# Side-chain swaps in a minibinder for lamprey tyrosyl-DNA phosphodiesterase 2

A phenylalanine, flanked by isoleucines on the same helix, marked the site on lamprey tyrosyl-DNA phosphodiesterase 2 where this 91-residue minibinder sat. Nearby lay an acidic loop and a strand with backbone groups available for pairing. The structures and verdicts here all came from computation, and no affinity was measured.

Target sequence: MGDKPVHEEGAGGGDPTREPVESVNPWRPSLEQANPDSDQESNSSSSSKDSDVDEGPLSVLCWNVDGLMRDKWRERAQAVYDVVSKNSVDVVFLQEVVISFFIHLSGCAKEGDYSIIPGDTEGYFTAVMLKNSRVRFISHEIFPFPTSTMMRHLLAVKAEVSGRELYLLTSHLESMGPKSEERVRQLRRVLRRMALAPAHAAVIFGGDTNLRDKEVRRMGGLPGGVADVWEELGCPEEARYTWDLSLNDNHQFDPPATPRLRFDRLLFRRVEPRRSSSPAAGSAAVAAFAPLSLRFVGTERLPCGKFPSDHWGLLAHFQLWAERDEAGLDATDALQALDVSGE

Starting binder: MPESYRAIFREEDLEGFRFFLLVKPNLGTAKIVWIDPAEAERQAANASDDDPDFDLDDLLQTLRIPIDADSPDEALEIAIERAREIAEENA

In silico complex, binder last:
């Protein structure tokens, strides 16, 4: 909890006269832009100079950075940026950012290859960092959670990588065990935004969900079109407990409990196998979208003795395009061509 | 209040001040956030070498303004103009 926030958090919410969220699609930027843009196609990938630059996996980091902890905050903020920079992370989802943390990261980003987009500027909030040389920012939108007692929100960012559209979502869902009903309500709002994104977009959510596995089971599991990266990759034990007090001692608790929980999760919307890719200009290679890897970062102590946060960072890589072989044959196309004969 | 609002975030360097602008065109408001650079330097100079920690939150200045604009671009320009006035008034 921030100890001296500017008292401004309530000013952004409260106009009941606007349209329901369902009629506002955050992926339709022409509703938010002054011009009827020539939404046509070709504003993107006409240049060949970006066509072979980087079709490699998209790296995505999710990290609750514990900005509310004042102890050694500047060293910890620098360490967060160093992890992002050293791993050349393309997309970063941050939670528990306070304004001092944000200003430090913004300074680093400005000197580096990053932009940072905040969900708010008061209290503690979420933010998204994007690698400028690879990810093109388009717009962002805030979805406050109206029943939150902790001023939580969903931050949605529209972006693009080499002609592939991205819809990037982050949140810090309601904390504490007794808030289970509100947390699940918030998760359903996240899942709704993921489902409503345009079919051609790659949709990724990363956040501190505060979820316990039983809460997901009680809601009947994730909808069939959405998957949890950790589960999709076979539930790797070495990347399970993102908040692990048996290993992370940044906060001193009156013993004896050393809980371990999988609070931080990456979710993605599946791509339908027979989706017609209607390529505007800049149609890339055959679209694909699947997680490839998941690991922790931020697991090394700093010179001050603290870890960067009481949460590990959760780093994933996603395939955005079908793999190409040495003969130039797209491996996805070859498998799809064989599907009729073997399945 | 609608269930969501689009925002425009902009960082501007004006007259030696660094501003963070959060503009909400569909709500008709903007938030202008800055730190007086002279005060930031003064506080940094007073920090201990062993624990050079000062809280930028205590130096933060915030102003909320109404925005009457016909477009998101105009809304942003109004916020930038107000930030420029702040910088000039405090230069």
């Amino acid at each position: 909890m921030g100890d001296k926030p500017v008292h401004e958090e309530g000013a952004g919410g409260g106009d009941p006269t606007r349209e329901p969220v369902e009629s506002v699609n955050p992926w339709r930027p022409s509703l938010e832009q002054a011009n009827p843009d020539s939404d046509q196609e070709s504003n993107s990938s006409s240049s060949s100079k970006d066509s072979d630059v980087d079709e490699g996996p998209l790296s995505v980091l999710c990290w609750n950075v514990d900005g509310l902890m004042r102890d050694k905050w500047r060293e910890r903020a620098q360490a967060v940026y160093d992890v992002v920079s050293k791993n050349s992370v393309d997309v970063v989802f941050l939670q528990e950012v306070v304004i001092s943390f944000f200003i430090h990261l913004s300074g680093c980003a400005k000197e580096g290859d990053y932009s940072i987009i905040p969900g708010d500027t008061e209290g503690y909030f979420t933010a998204v960092m994007l690698k400028n040389s690879r990810v093109r920012f388009i717009s962002h939108e805030i979805f406050p959670f109206p029943t939150s007692t902790m001023m939580r929100h969903l931050l949605a960012v529209k972006a693009e990588v080499s002609g592939r559209e991205l819809y990037l979502l982050t949140s810090h869902l309601e904390s504490m065990g007794p808030k289970s009903e509100e947390r699940v309500r918030q998760l359903r709002r996240v899942l709704r935004r993921m489902a409503l994104a345009p079919a051609h977009a790659a949709v990724i959510f990363g956040g501190d969900t505060n979820l316990r596995d039983k809460e997901v089971r009680r809601m009947g599991g994730l909808p069939g079109g959405v998957a949890d990266v950790w589960e999709e990759l076979g539930c790797p034990e070495e990347a399970r407990y993102t908040w692990d007090l048996s290993l992370n001692d940044n906060h001193q608790f009156d013993p004896p409990a050393t809980p371990r929980l999988r609070f931080d999760r990456l979710l993605f919307r599946r791509v339908e196998p027979r989706r017609s890719s209607s390529p505007a200009a800049g149609s890339a290679a055959v679209a694909a979208f699947a997680p490839l890897s998941l690991r922790f970062v931020g697991t090394e102590r700093l010179p001050c003795g603290k870890f960067p946060s009481d949460h590990w960072g959760l780093l994933a890589h996603f395939q955005l395009w079908a793999e190409r072989d040495e003969a130039g044959l797209d491996a996805t196309d070859a498998l799809q061509a064989l599907d009729v004969s073997g399945e | 209040m609608p269930e969501s609002y689009r925002a425009i975030f902009r960082e501007e360097d004006l007259e030696g001040f660094r501003f963070f602008l959060l503009v909400k065109p569909n709500l008709g408001t903007a938030k202008i956030v800055w730190i007086d650079p002279a005060e930031a330097e003064r506080q940094a100079a007073n920090a201990s070498d062993d624990d050079p920690d000062f809280d930028l939150d205590d130096l933060l200045q915030t102003l909320r303004i109404p925005i009457d604009a016909d477009s998101p671009d105009e809304a942003l320009e109004i916020a930038i103009e107000r930030a420029r006035e702040i910088a000039e008034e405090n230069a």

In the starting model, binder Y5 and A7 made backbone hydrogen bonds with target I142 and H140. Binder F9, F20, L56 and L60 covered the helix around target F102, while binder K31 and R64 formed salt bridges to the acidic loop. Each mutant was made from the running best and compared with it.

## F9Y

F9Y, in the binder's first strand, was predicted to improve binding and became the running best. The phenylalanine had rested against target F102 and P118, and tyrosine kept those partners as the binder shifted. Either ring suits such an aromatic and proline surface. No hydrogen bond appeared for the added hydroxyl, so the contacts left the gain unexplained.

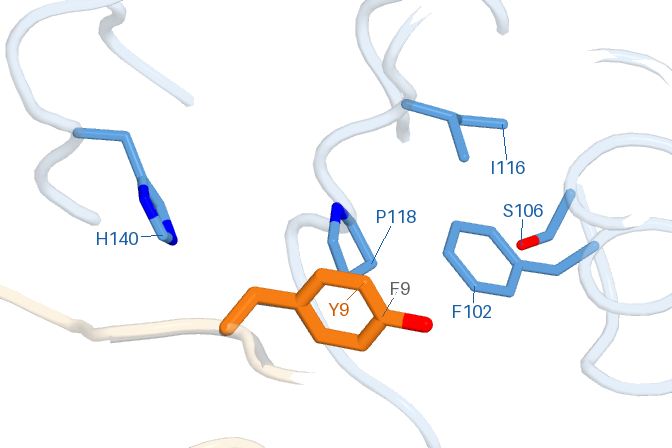
F9Y is shown with the old side chain in gray, the new one in orange, and target F102, S106, I116, P118 and H140 in blue. Only one of the repeated predictions is pictured each time, with dashes for its possible hydrogen bonds; the text follows the consensus of the predictions, so the two can differ.

## D36P

Predicted binding stayed about level with D36P, and the swap was dropped. Neither residue made lasting contact with the target from this position in the binder's third strand. Proline can disrupt a strand by removing a backbone hydrogen-bond donor, but here it seemed tolerated.

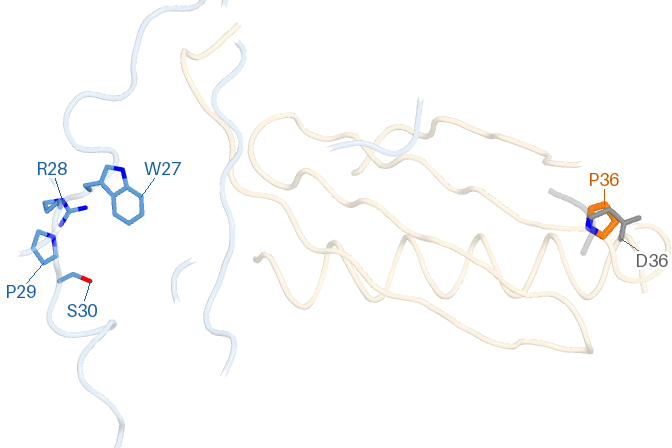
D36P is shown with target W27, R28, P29 and S30.

## F54W

The loop swap F54W made no appreciable difference to predicted binding and was not kept. Phenylalanine had only grazed target R74, and the larger tryptophan did no more. Aromatic rings can stack against arginine, but this one was probably too peripheral to benefit.

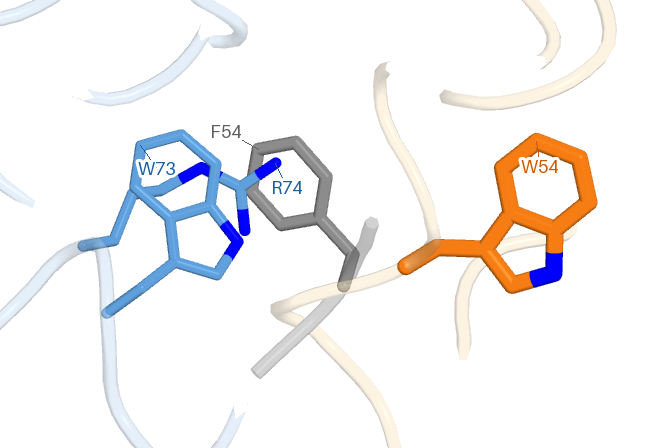
F54W appears beside target W73 and R74.

## L60I

With L60I, binding was predicted to improve, and this mutant took over as the running best. From its binder loop, leucine had touched target I99 and I103; isoleucine held these and added S100. The binder also resettled, bringing its V33 against target I99 and T121 and its I35 against target I103. Branching closer to the backbone may have let an equally hydrophobic side chain fit the helix more snugly.

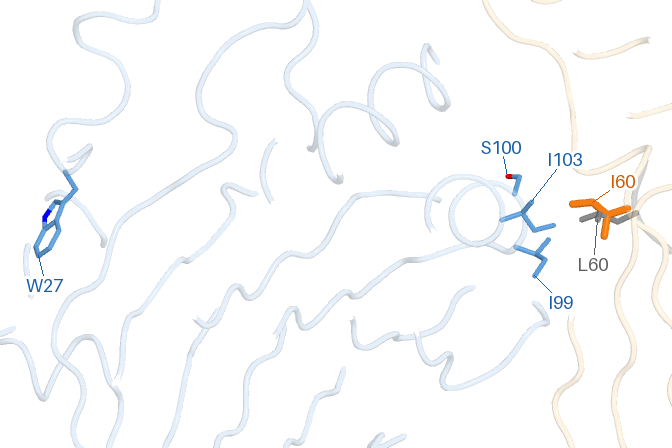
L60I is drawn with target W27, I99, S100 and I103.

## R6L

R6L left modelled binding essentially unchanged, so arginine stayed. In the binder's N-terminal loop it had brushed target S139, H140 and E141, and leucine still skimmed the latter pair. Despite the nearby glutamate, the positive charge apparently contributed little.

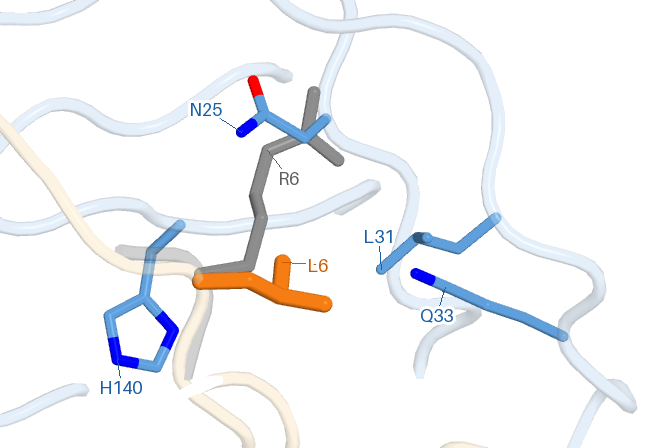
R6L is shown with target N25, L31, Q33 and H140.

## A47Y

The prediction for A47Y was neutral, and the running best stood. Alanine in this binder loop had no persistent partner, whereas tyrosine lightly touched target R18, E19 and V21. Binder I35 meanwhile traded target I103 for W27. The rearrangement brought no evident net benefit.

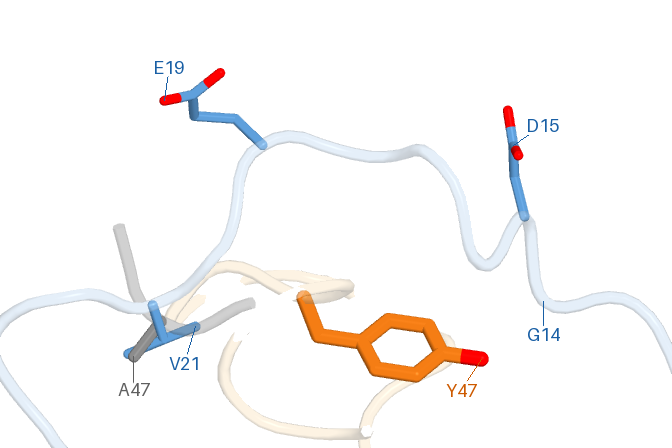
A47Y appears with target G14, D15, E19 and V21.

## I8E

I8E was predicted to impair binding and was discarded. Both side chains, in the binder's first strand, made only glancing contact with target H140. As the binder moved, its D13 gained hydrogen bonds to target S30, and its I35 left target I103 for W27. Glutamate favors strands less than isoleucine and may have unsettled this segment, though the local contacts showed no clear cause.

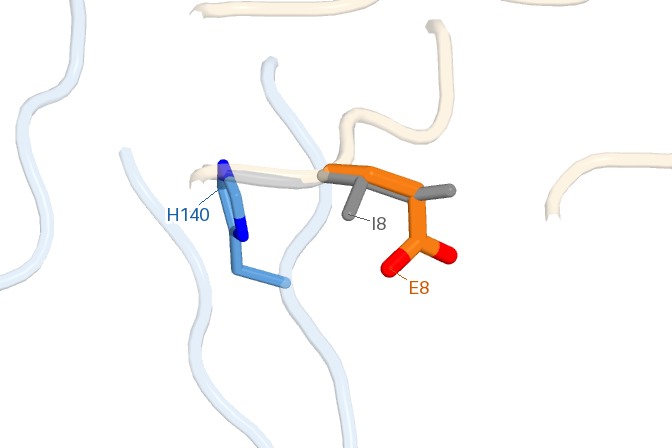
I8E is drawn beside target H140.

## E11R/Q43R

The double mutant E11R/Q43R was predicted to impair binding severely, and neither swap was kept. Binder E11, in the first strand, had hydrogen-bonded to target S106. Arginine still bonded there, also reaching the backbone, but pressed a positive charge against target K110. Binder I35 and I60 lost target I103, and binder L56 lost target W73.

Position 43, in the binder's first helix, had no stable target contact before or after. Repulsion from target K110 was therefore the likelier cause, although neither swap was tested alone.

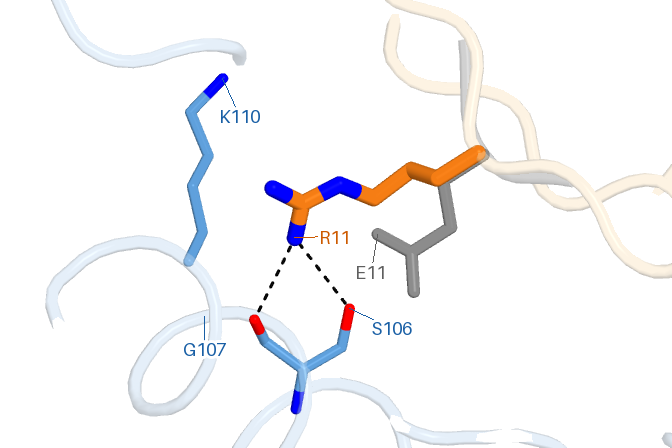
E11R is shown with target S106, G107 and K110.

## A7S

Small as it was, A7S was predicted to impair binding, so alanine remained. In the binder's N-terminal loop, serine preserved alanine's backbone hydrogen bonds and packing with target H140, leaving no lost contact to blame. Partly burying a hydroxyl without a new partner may have carried a cost.

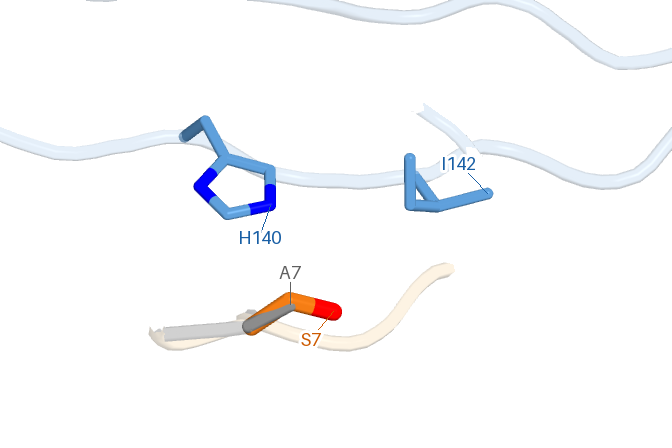
A7S appears next to target H140 and I142.

## L22A

Trimming a side chain in the binder's second strand with L22A was predicted to impair binding, and leucine was retained. It had lain against target D120 and T121, whereas alanine scarcely reached T121 and the binder adopted a different placement. Even a polar loop offers carbon atoms to pack against, and leucine's bulk probably helped seat the binder there.

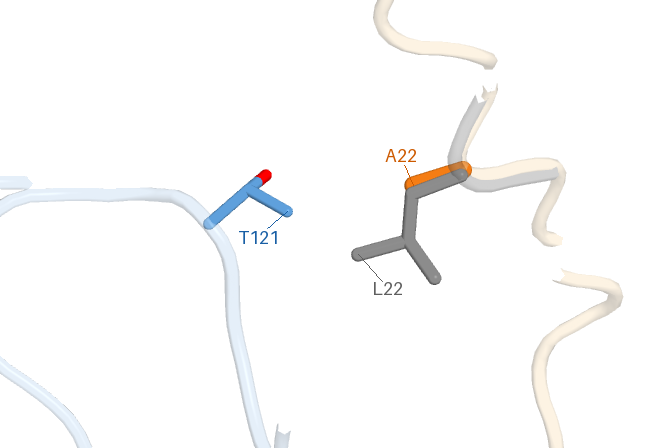
L22A is drawn with target T121.

## K31N

K31N, in the binder's third strand, was predicted to improve binding and joined the running best. Lysine had formed salt bridges with target D120 and E122; asparagine gave them up for a hydrogen bond to T121. Exposed salt bridges often yield little once the costs of shedding water and ordering a long side chain are paid. That may be why a short, neutral amide did better beside this acidic loop.

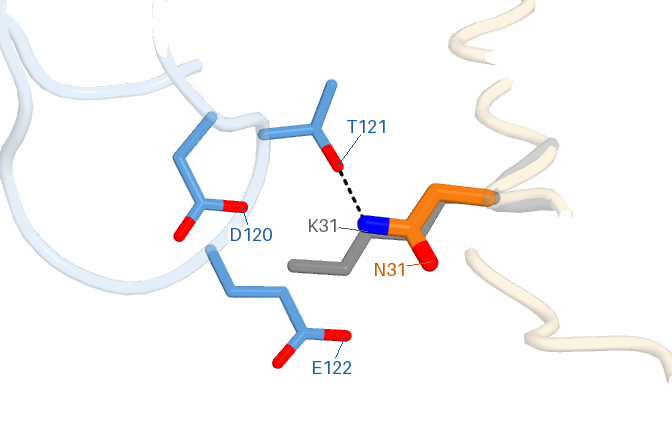
K31N is shown with target D120, T121 and E122.

## N26E/P37I

Together, N26E/P37I were predicted to improve binding, and both were carried forward. Binder loop position 26 had no consistent target contact with either residue. In the binder's first helix, P37 had grazed target R28, and isoleucine lost even that. The binder shifted, however, bringing its R18 against target K110. The benefit may have been indirect and could not be assigned to either swap.

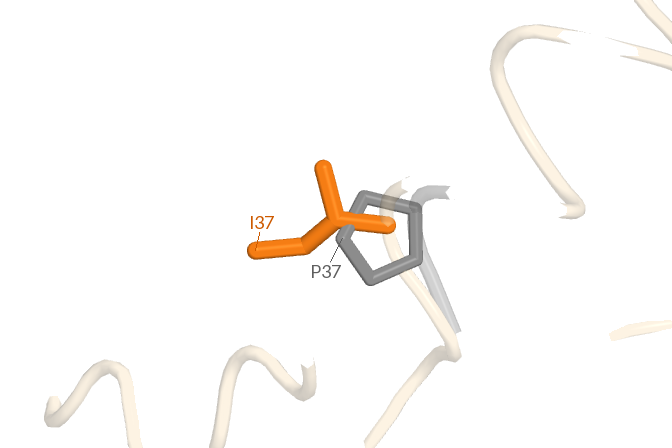
P37I is shown with no target residue near enough to draw.

## Y5M

Y5M was predicted to impair binding and was set aside. In the binder's N-terminal loop, methionine kept the backbone hydrogen bond to target I142 but lost tyrosine's packing against I142 and P144. Binder S4 and R6 also lost packing with target E141. New contacts from binder A7 and L22 to target I142, and from binder N31 to target D120, evidently did not compensate. A flat ring probably covered this patch better than a flexible chain.

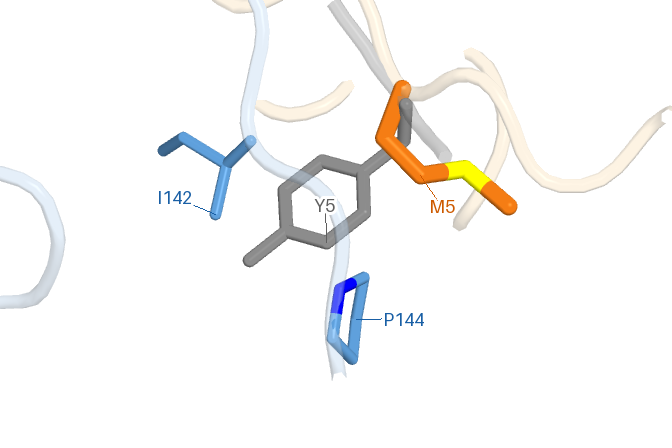
Y5M appears with target I142 and P144.

## D68H

Computed binding was much the same after D68H, which was not retained. Neither aspartate nor histidine engaged the target steadily from this binder loop, consistent with a position outside the interface.

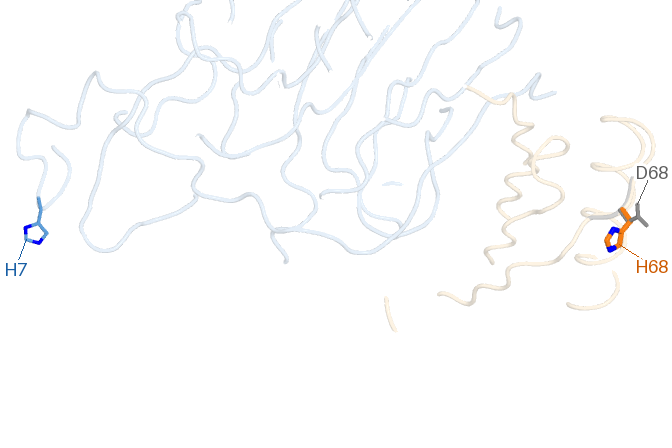
D68H is drawn with target H7.

## A47Q

A47Q had no clear effect on predicted binding, leaving the running best in place. By now this loop alanine lay just within reach of target R74, and glutamine touched it just as lightly. As with tyrosine earlier, a longer side chain found no firm partner.

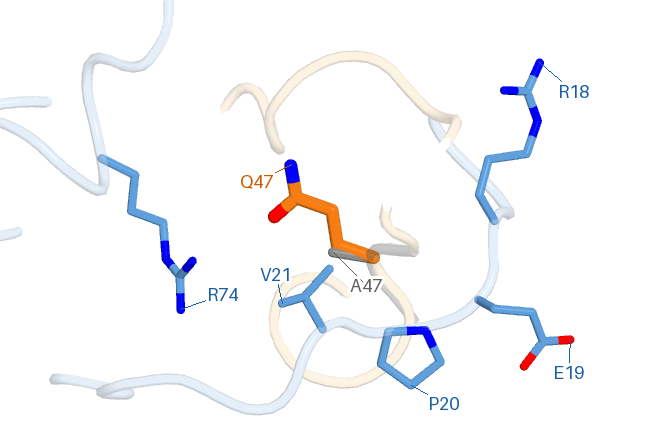
A47Q is shown with target R18, E19, P20, V21 and R74.

## F9Y/N26E/K31N/P37I/L60I

The best design overall carried F9Y/N26E/K31N/P37I/L60I. Together these swaps were predicted to improve binding greatly over the start, and the interface was modelled with confidence.

Final binder: MPESYRAIYREEDLEGFRFFLLVKPELGTANIVWIDIAEAERQAANASDDDPDFDLDDLIQTLRIPIDADSPDEALEIAIERAREIAEENA

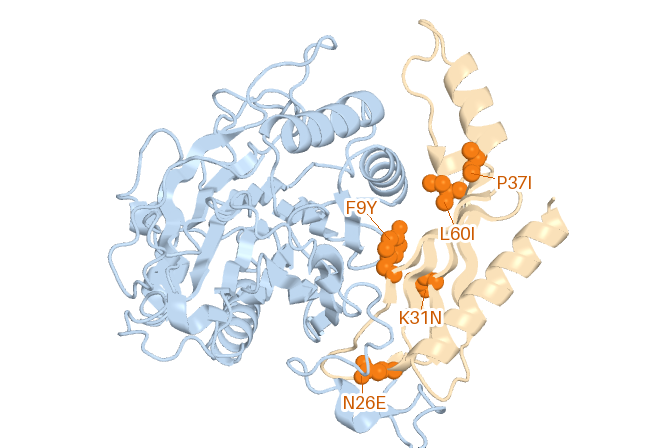
The whole final complex is shown with the target in pale blue, the binder in pale orange, and side chains that differ from the start as orange spheres.

## What the predictions favored

At the target's helix, the predictions favored hydrophobic cover: binder Y9 against target F102 and neighboring P118, and a branched I60 against target I99, S100 and I103. Binder F20, V33 and I35 completed that surface but were never varied. Along the target's H140 to P144 strand, backbone pairing fared best with an aromatic residue at binder position 5 and a small nonpolar one at 7, followed by isoleucine at 8.

The acidic loop was best met by leucine's bulk at binder position 22 and a short, neutral hydrogen-bonding residue at 31, while binder R64 kept its salt bridge to target E122. Binder E26 and I37 were favored as a pair, and the swaps tried at 6, 36, 47, 54 and 68 changed little.

The predictions argued against removing the binder's ring at 5, adding polarity at 7 or charge at 8, and shrinking 22. Less certainly, since that swap was never isolated, they favored keeping glutamate at binder position 11 and avoiding a positive charge there, next to target K110.